The surface that this nanobody covered on nucleoside 2-deoxyribosyltransferase lay toward the end of the enzyme's chain, where helices, a strand and neighbouring loops presented a mixture of aromatic, aliphatic and polar side chains. All structures were predictions, and each effect on binding was computed from them, not measured.

Target sequence: MSLLRPKKIYLAGGIHGLSEVQASEWRSYAAMMLMRHGMEVIDPLRGRRAADGYYNGASYNPAEIVLRDKNDILTSDAVLAEYTDPHRNYAGTSMEILFAYEHMKPVVVWSQYADSYWIRYHATIILPTLDDCIKFLANFW

Starting nanobody: QVQLQESGGGLVQAGGSLRLSCAASGSTFSNQLVTWYRQAPGKQREWVATMNPSGRTAYASSVEGRFTLSRDNAKNTVYLQMNSLKPEDTAVYYCNLYIGRLQYWGQGTQVTVSS

This is the structural model for those sequences.
């Protein structure tokens, strides 16, 4: 009998310039809910510390962050991408969506506002609430 | 060539019901991810319901408890039973079949719910 392993979901989304609450609270909730469905998460915030309550990428070597994040995506089974704030810069998240697509990873985008042709093309689905994203992922396989 | 054909749309009063059908040719619905979407004029296409390869279903919060997705493998058709319809359900409904990396879309069927 083959052993089935839990599916791993990479939690992409805004980080730079966000408060610890803005970046981590939804990821903690998503991790809890996905794990209740028998999945695992890969959280890019693991091992990172907020300075004065905010994440600041200026103190990190970009290669170290980007290479780890790319490897995390490569080892995942799908990406959940937070894209909820129409005024936030999602350059990194957008590049991760493209990278996941190019490596045959399903991408679920959490957004009410993502209308970009590029995001619509590369996303498996765009859903307005985090709970709908979790329900879709839990039922994908 | 995979092709999908939706049918069953129409005009219905609020509180009414409709059953949409999506028939496939060139592939089967069994063991495939099948999704219904809808799109109202001027809005983004939104998820309605998905049946996974094993036949399990999941629903958007806005339709859960009112809509039921089912499959008839002998007819190679999936159905979306829509009960307790509201004016907010007015949209073009699209069937989607996900195979590998590819998505296949039907032409859509119009549902209009009057008050």
């Amino acid at each position: 009998m083959s052993l089935l392993r839990p599916k791993k979901i990479y939690l992409a989304g805004g980080i730079h310039g966000l408060s610890e609450v803005q970046a981590s609270e939804w990821r903690s909730y998503a991790a809890m809910m996905l794990m209740r469905h028998g999945m695992e998460v890969i959280d890019p915030l693991r091992g990172r510390r907020a300075a004065d309550g905010y994440y600041n990428g200026a103190s990190y070597n970009p290669a170290e962050i980007v290479l780890r994040d790319k490897n995390d995506i490569l080892t995942s089974d799908a990406v959940l991408a937070e894209y909820t704030d129409p005024h936030r810069n999602y350059a990194g998240t957008s590049m991760e969506i493209l990278f996941a697509y190019e490596h045959m990873k399903p991408v679920v985008v959490w957004s009410q506002y993502a209308d970009s042709y590029w995001i619509r093309y590369h996303a498996t689905i765009i859903l307005p609430t985090l709970d709908d994203c979790i329900k879709f992922l839990a039922n994908f396989w | 060539q995979v092709q999908l054909q939706e049918s069953g749309g129409g005009l219905v009063q609020a509180g009414g019901s409709l059953r949409l059908s999506c028939a496939a040719s060139g592939s089967t619905f069994s063991n495939q991810l099948v999704t219904w979407y809808r799109q109202a004029p001027g809005k983004q296409r939104e998820w309605v319901a998905t049946m996974n390869p094993s036949g399990r279903t999941a629903y958007a919060s806005s339709v859960e408890g009112r809509f039921t997705l089912s499959r008839d493998n002998a007819k190679n058709t999936v159905y979306l039973q829509m009960n307790s319809l509201k004016p907010e359900d007015t949209a073009v409904y699209y069937c989607n079949l996900y195979i590998g990396r590819l998505q296949y879309w039907g032409q859509g069927t119009q549902v209009t719910v009057s008050s």

Residues were numbered sequentially along each chain, not by an antibody scheme. At the outset, the binder's CDR2 loop lay against target Phe136 and Asn139, its framework Trp47 covered a patch around target Leu127, and its CDR3 loop reached target Met104 and Thr124. Each variant was made from and compared with the best design so far, the parent sequence.

The first variant changed binder proline 53 to glycine and arginine 101 to histidine. In CDR2 the proline had grazed target Phe140 and Trp141, while in CDR3 the arginine had rested on target Met104. The modelled interaction got weaker, and the binder could not be placed reliably. Glycine may have loosened its loop, but the two effects could not be separated.

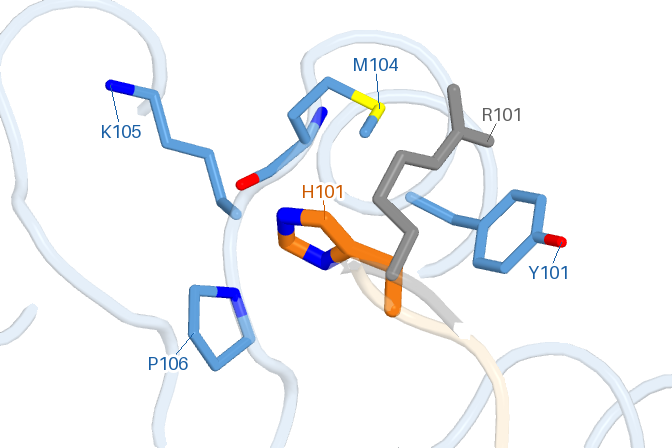
Binder arginine 101 to histidine, with the old side chain gray, the new one orange, and target Tyr101, Met104, Lys105 and Pro106 blue. Only one of the repeated predictions is pictured each time, with dashes for its possible hydrogen bonds; the text goes by what most predictions agree on, which may be fewer bonds.

Also in CDR3, tyrosine 98 to serine replaced a ring that lay against target Thr124 and Phe140. This variant was predicted to bind worse and had no dependable pose. Serine was probably too short to span those two residues.

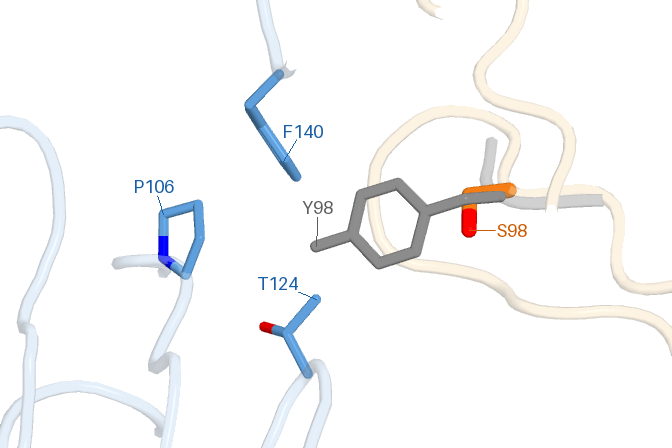
Binder tyrosine 98 to serine, overlaid on the parent pose, with target Pro106, Thr124 and Phe140.

In CDR2, threonine 50 to isoleucine altered a side chain that touched target Phe136. Predicted binding stayed about the same, and the edit was not kept. Isoleucine reached target Asn139 as well as Phe136, but binder Asn52 and Arg56 each lost a hydrogen bond to that asparagine, which may have cancelled the gain.

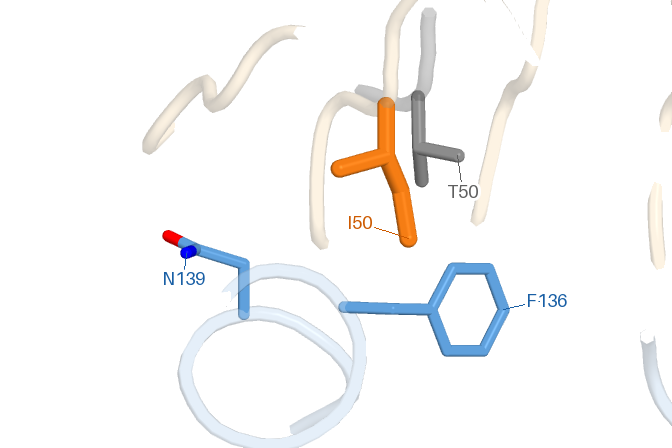
Binder threonine 50 to isoleucine beside target Phe136 and Asn139.

Threonine 50 to serine took a methyl group from the same neighbour of target Phe136. The modelled interaction got stronger, and this became the parent sequence. The serine's backbone hydrogen-bonded to target Asn139, and binder Trp47 gained contact with target Lys135. An unbranched residue may have let the backbone settle closer than threonine or isoleucine allowed.

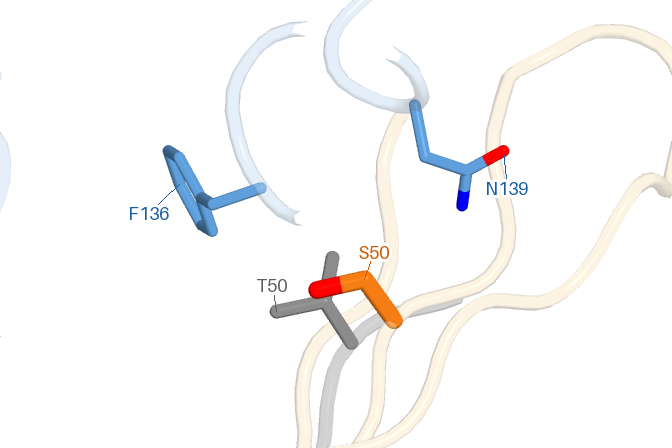
Binder threonine 50 to serine beside target Phe136 and Asn139.

Serine 54 to proline changed a CDR2 residue that had no consistent contact with the target. By the model, the variant was far less likely to bind, and its placement was uncertain. Lost contacts could not explain this; proline perhaps restricted the backbone in a way that this version of the loop could not accommodate.

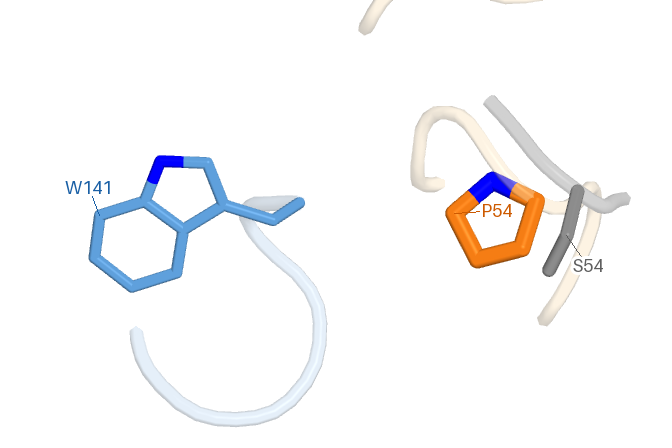
Binder serine 54 to proline, overlaid on the parent pose, near target Trp141.

The next variant combined binder arginine 56 to lysine with arginine 101 to glutamate. The first arginine, in CDR2, had hydrogen-bonded to target Asn139 and the backbone of Ala138, and the second had touched target Met104. Predicted binding was far worse, with no reliable pose. Losing the guanidinium group at 56, reversing the charge at 101, or both could have been responsible.

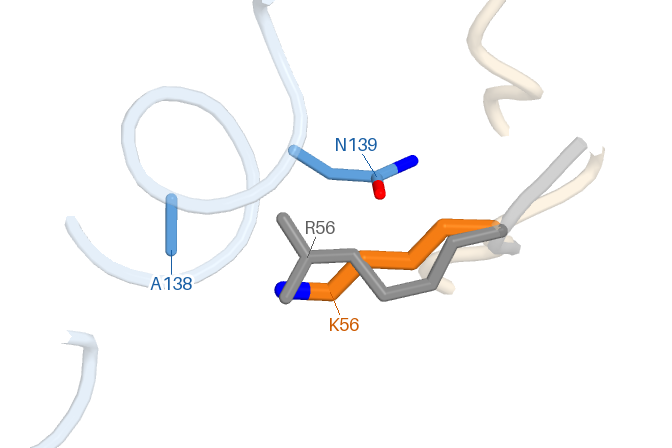
Binder arginine 56 to lysine, overlaid on the parent pose, with target Ala138 and Asn139.

Alanine 58 to tyrosine put an aromatic ring in CDR2 where a small residue had met target Asn139. The modelled interaction became much weaker, and no clear arrangement emerged. The long, rigid side chain plausibly did not fit against the target helix.

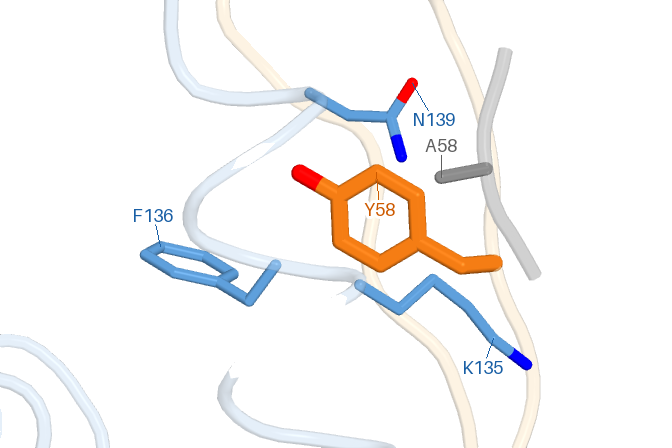
Binder alanine 58 to tyrosine with target Lys135, Phe136 and Asn139.

Asparagine 52 to threonine replaced a CDR2 residue that touched target Asn139 and Trp141, hydrogen-bonding to the former and to the backbone of the latter. The variant was predicted to bind far worse and could not be positioned with confidence. Threonine lacked the amide, and its branch next to the backbone may have crowded the loop.

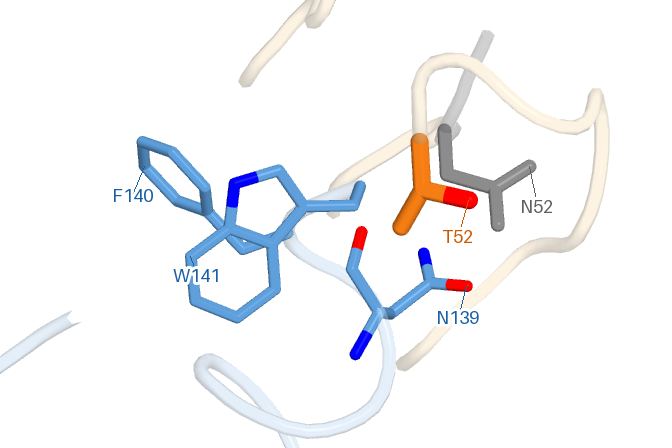
Binder asparagine 52 to threonine, overlaid on the parent pose, with target Asn139, Phe140 and Trp141.

Binder asparagine 52 to threonine was then paired with arginine 56 to asparagine. Between them, the old residues had bonded to target Ala138, Asn139 and Trp141. Binding was again far less likely by the model, and the pose was undetermined. An amide at 56 evidently did not make up for the one removed at 52.

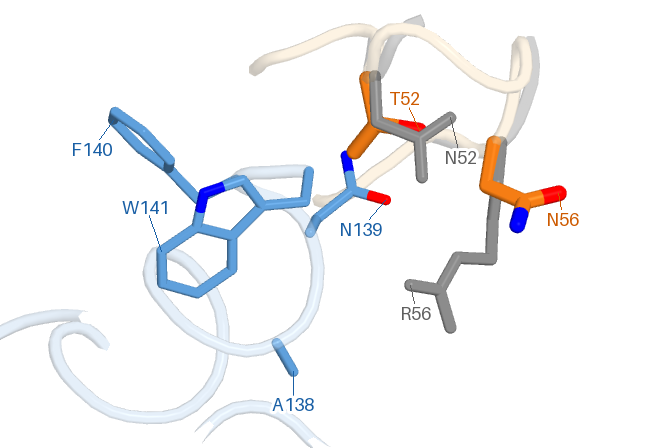
Binder asparagine 52 to threonine and arginine 56 to asparagine, overlaid on the parent pose, with target Ala138 through Trp141.

Made alone, arginine 56 to asparagine shortened the binder residue that bonded to target Ala138 and Asn139. The modelled interaction weakened greatly, leaving no trustworthy pose. This suggested that arginine's reach and multiple hydrogen-bond donors mattered at the end of the target helix.

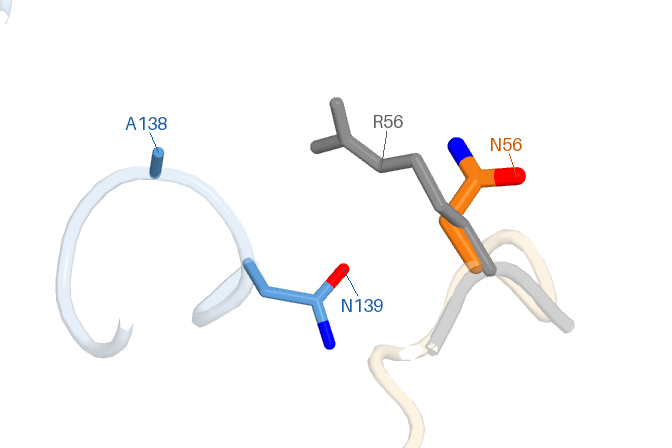
Binder arginine 56 to asparagine, overlaid on the parent pose, with target Ala138 and Asn139.

Binder asparagine 52 to serine placed a small hydroxyl side chain where the amide had engaged target Asn139 and Trp141. This variant was predicted to bind better and became the parent sequence. Serine touched target Phe140 and hydrogen-bonded to the backbones of Asn139 and Phe140. The pose shifted: binder Leu33 moved from target Phe140 to Phe136, binder Ser50 and Pro53 met Phe136 and Phe140 respectively, and framework contacts with target Ile125 and Lys135 disappeared. Unlike threonine, unbranched serine may have left room for this rearrangement.

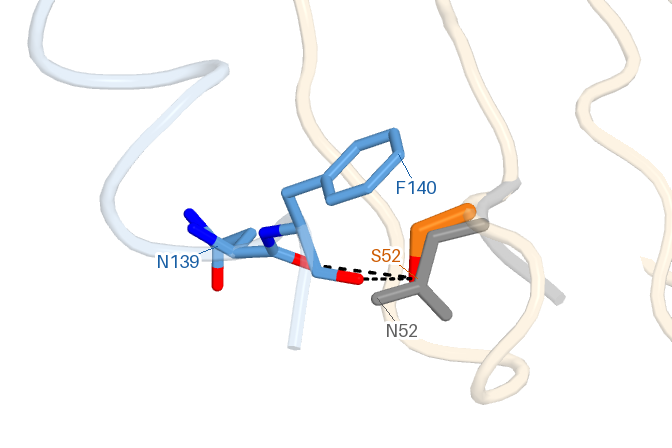
Binder asparagine 52 to serine, with the old binder overlaid on the new pose, beside target Asn139 and Phe140.

Proline 53 to leucine changed the CDR2 residue now resting on target Phe140. Predicted binding fell sharply. Leucine still touched that ring, but binder Ser54 no longer lay against target Trp141, so proline had probably been holding the loop in shape.

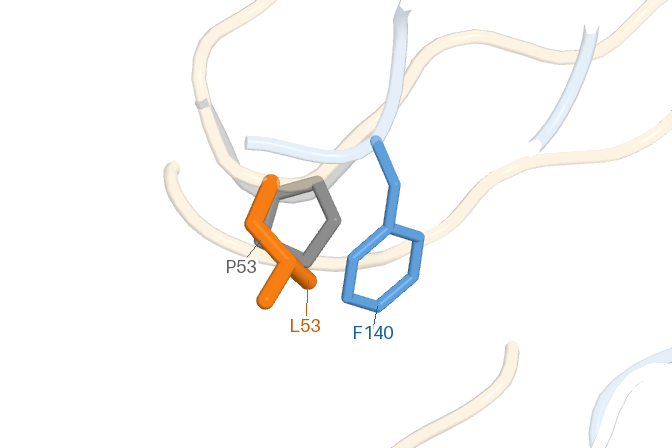
Binder proline 53 to leucine beside target Phe140.

Binder serine 52 to phenylalanine replaced the residue bonded to the target backbone at Asn139 and Phe140. The model found binding about equally likely, and serine was retained. The ring lay against target Phe136, Asn139 and Phe140, while binder Pro53 lost contact with target Phe140 and binder Ser54 with target Trp141. New nonpolar contact apparently balanced these losses and the missing hydrogen bonds, so size alone had not been threonine's problem.

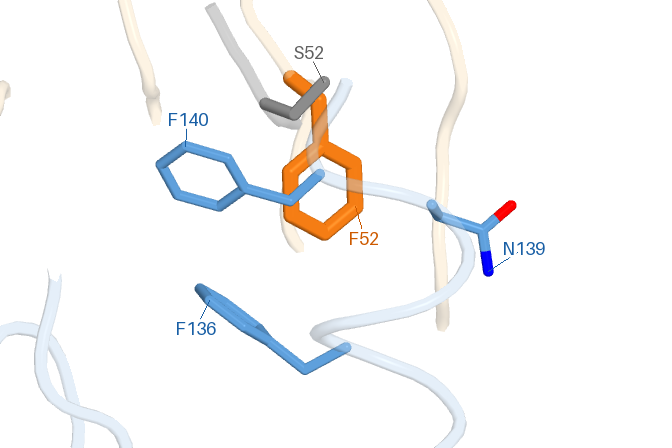
Binder serine 52 to phenylalanine with target Phe136, Asn139 and Phe140.

In CDR3, arginine 101 to glutamine replaced a residue that by now touched target Tyr101 and Met104, bonded through its backbone to that tyrosine, and formed a salt bridge with target Glu102. The modelled interaction grew stronger, and the edit was carried forward. Glutamine gave up the salt bridge, kept the other contacts and added a hydrogen bond to the backbone of target Tyr101. A well-placed neutral amide seemed to be worth more here than the charge pair.

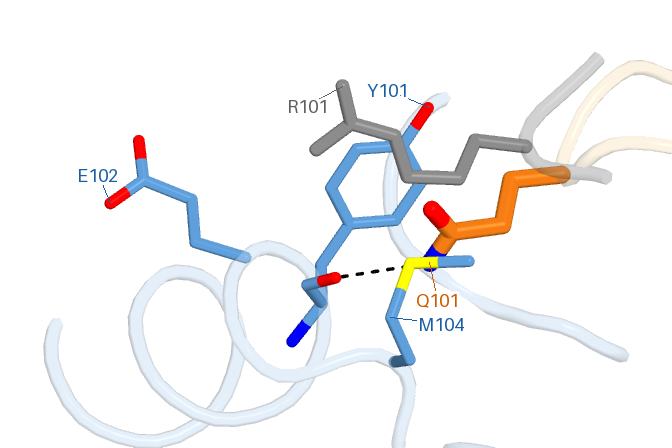
Binder arginine 101 to glutamine with target Tyr101, Glu102 and Met104.

Threonine 57 to lysine added a charge at a CDR2 position that only brushed target Asn139. Predicted binding was essentially unchanged, and the parent sequence stood. Lysine made equally little contact, probably because this position lay at the edge of the interface.

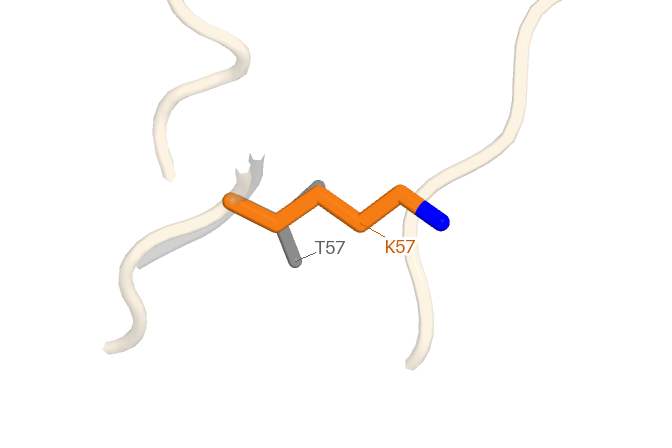
Binder threonine 57 to lysine, with no target residue near enough to be drawn.

Another variant joined binder serine 54 to proline with alanine 58 to leucine. The serine had come to touch target Trp141 and bond to its backbone, whereas the alanine only skimmed target Lys135, Phe136 and Asn139. The pair was predicted to bind better, and both edits were kept. Proline lay against target Phe140 and Trp141, and leucine against target Lys135 and Phe136. Binder Arg56 exchanged the backbone of target Ala138 for that of Asn139, and binder Gln103 bonded to the backbone of target Arg120, although binder Ser50 and Ser52 each lost a contact. Added nonpolar contact was a likely cause, but neither edit could be credited alone. Proline's earlier, opposite result suggested that it depended on the intervening edits, the leucine, or both.

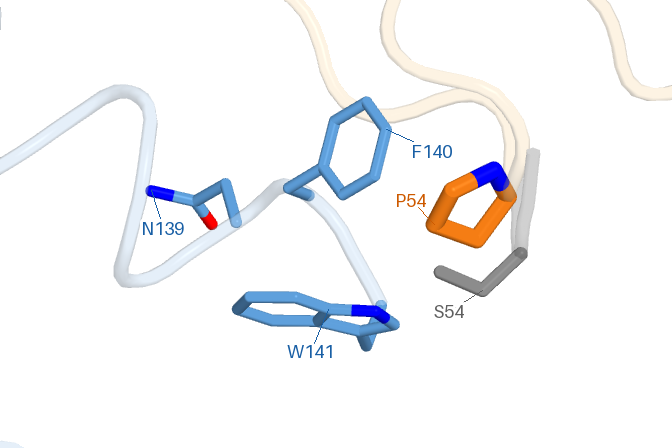
Binder serine 54 to proline with target Asn139, Phe140 and Trp141.

This last variant was the best overall, with a confidently modelled interface and far better predicted binding than the starting nanobody. It carried threonine 50 to serine, asparagine 52 to serine, serine 54 to proline, alanine 58 to leucine and arginine 101 to glutamine.

Final nanobody: QVQLQESGGGLVQAGGSLRLSCAASGSTFSNQLVTWYRQAPGKQREWVASMSPPGRTLYASSVEGRFTLSRDNAKNTVYLQMNSLKPEDTAVYYCNLYIGQLQYWGQGTQVTVSS

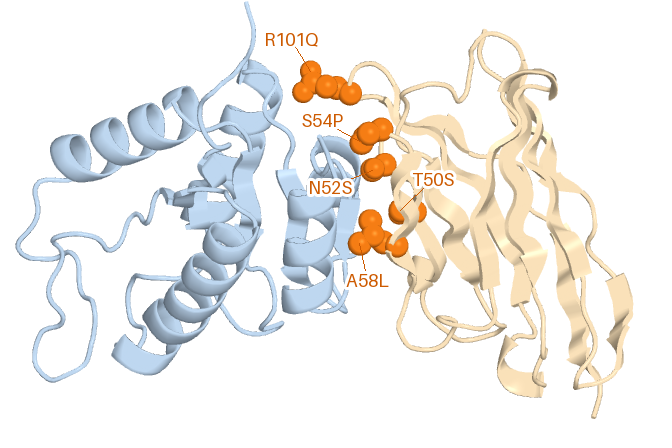
The whole final complex, with the target pale blue, the binder pale orange, and side chains that differ from the start as orange spheres.

Against this target, the predictions favored a CDR2 loop that laid nonpolar side chains on target Phe136, Phe140 and Trp141 while hydrogen-bonding to the backbone around Asn139. On the binder, that meant small serines at 50 and 52 (with phenylalanine tolerated at 52), proline at 53, a long arginine at 56, and proline at 54 together with leucine at 58. In CDR3 they favored an aromatic residue at 98 against target Thr124 and a neutral amide at 101 against target Tyr101 and Met104. Binder Trp47 and Gln103 also lined the interface but were never varied. The binder edits to avoid, by the model, were threonine at 52, leucine at 53, tyrosine at 58, shortening at 56 or 98, and proline at 54 without the accompanying changes.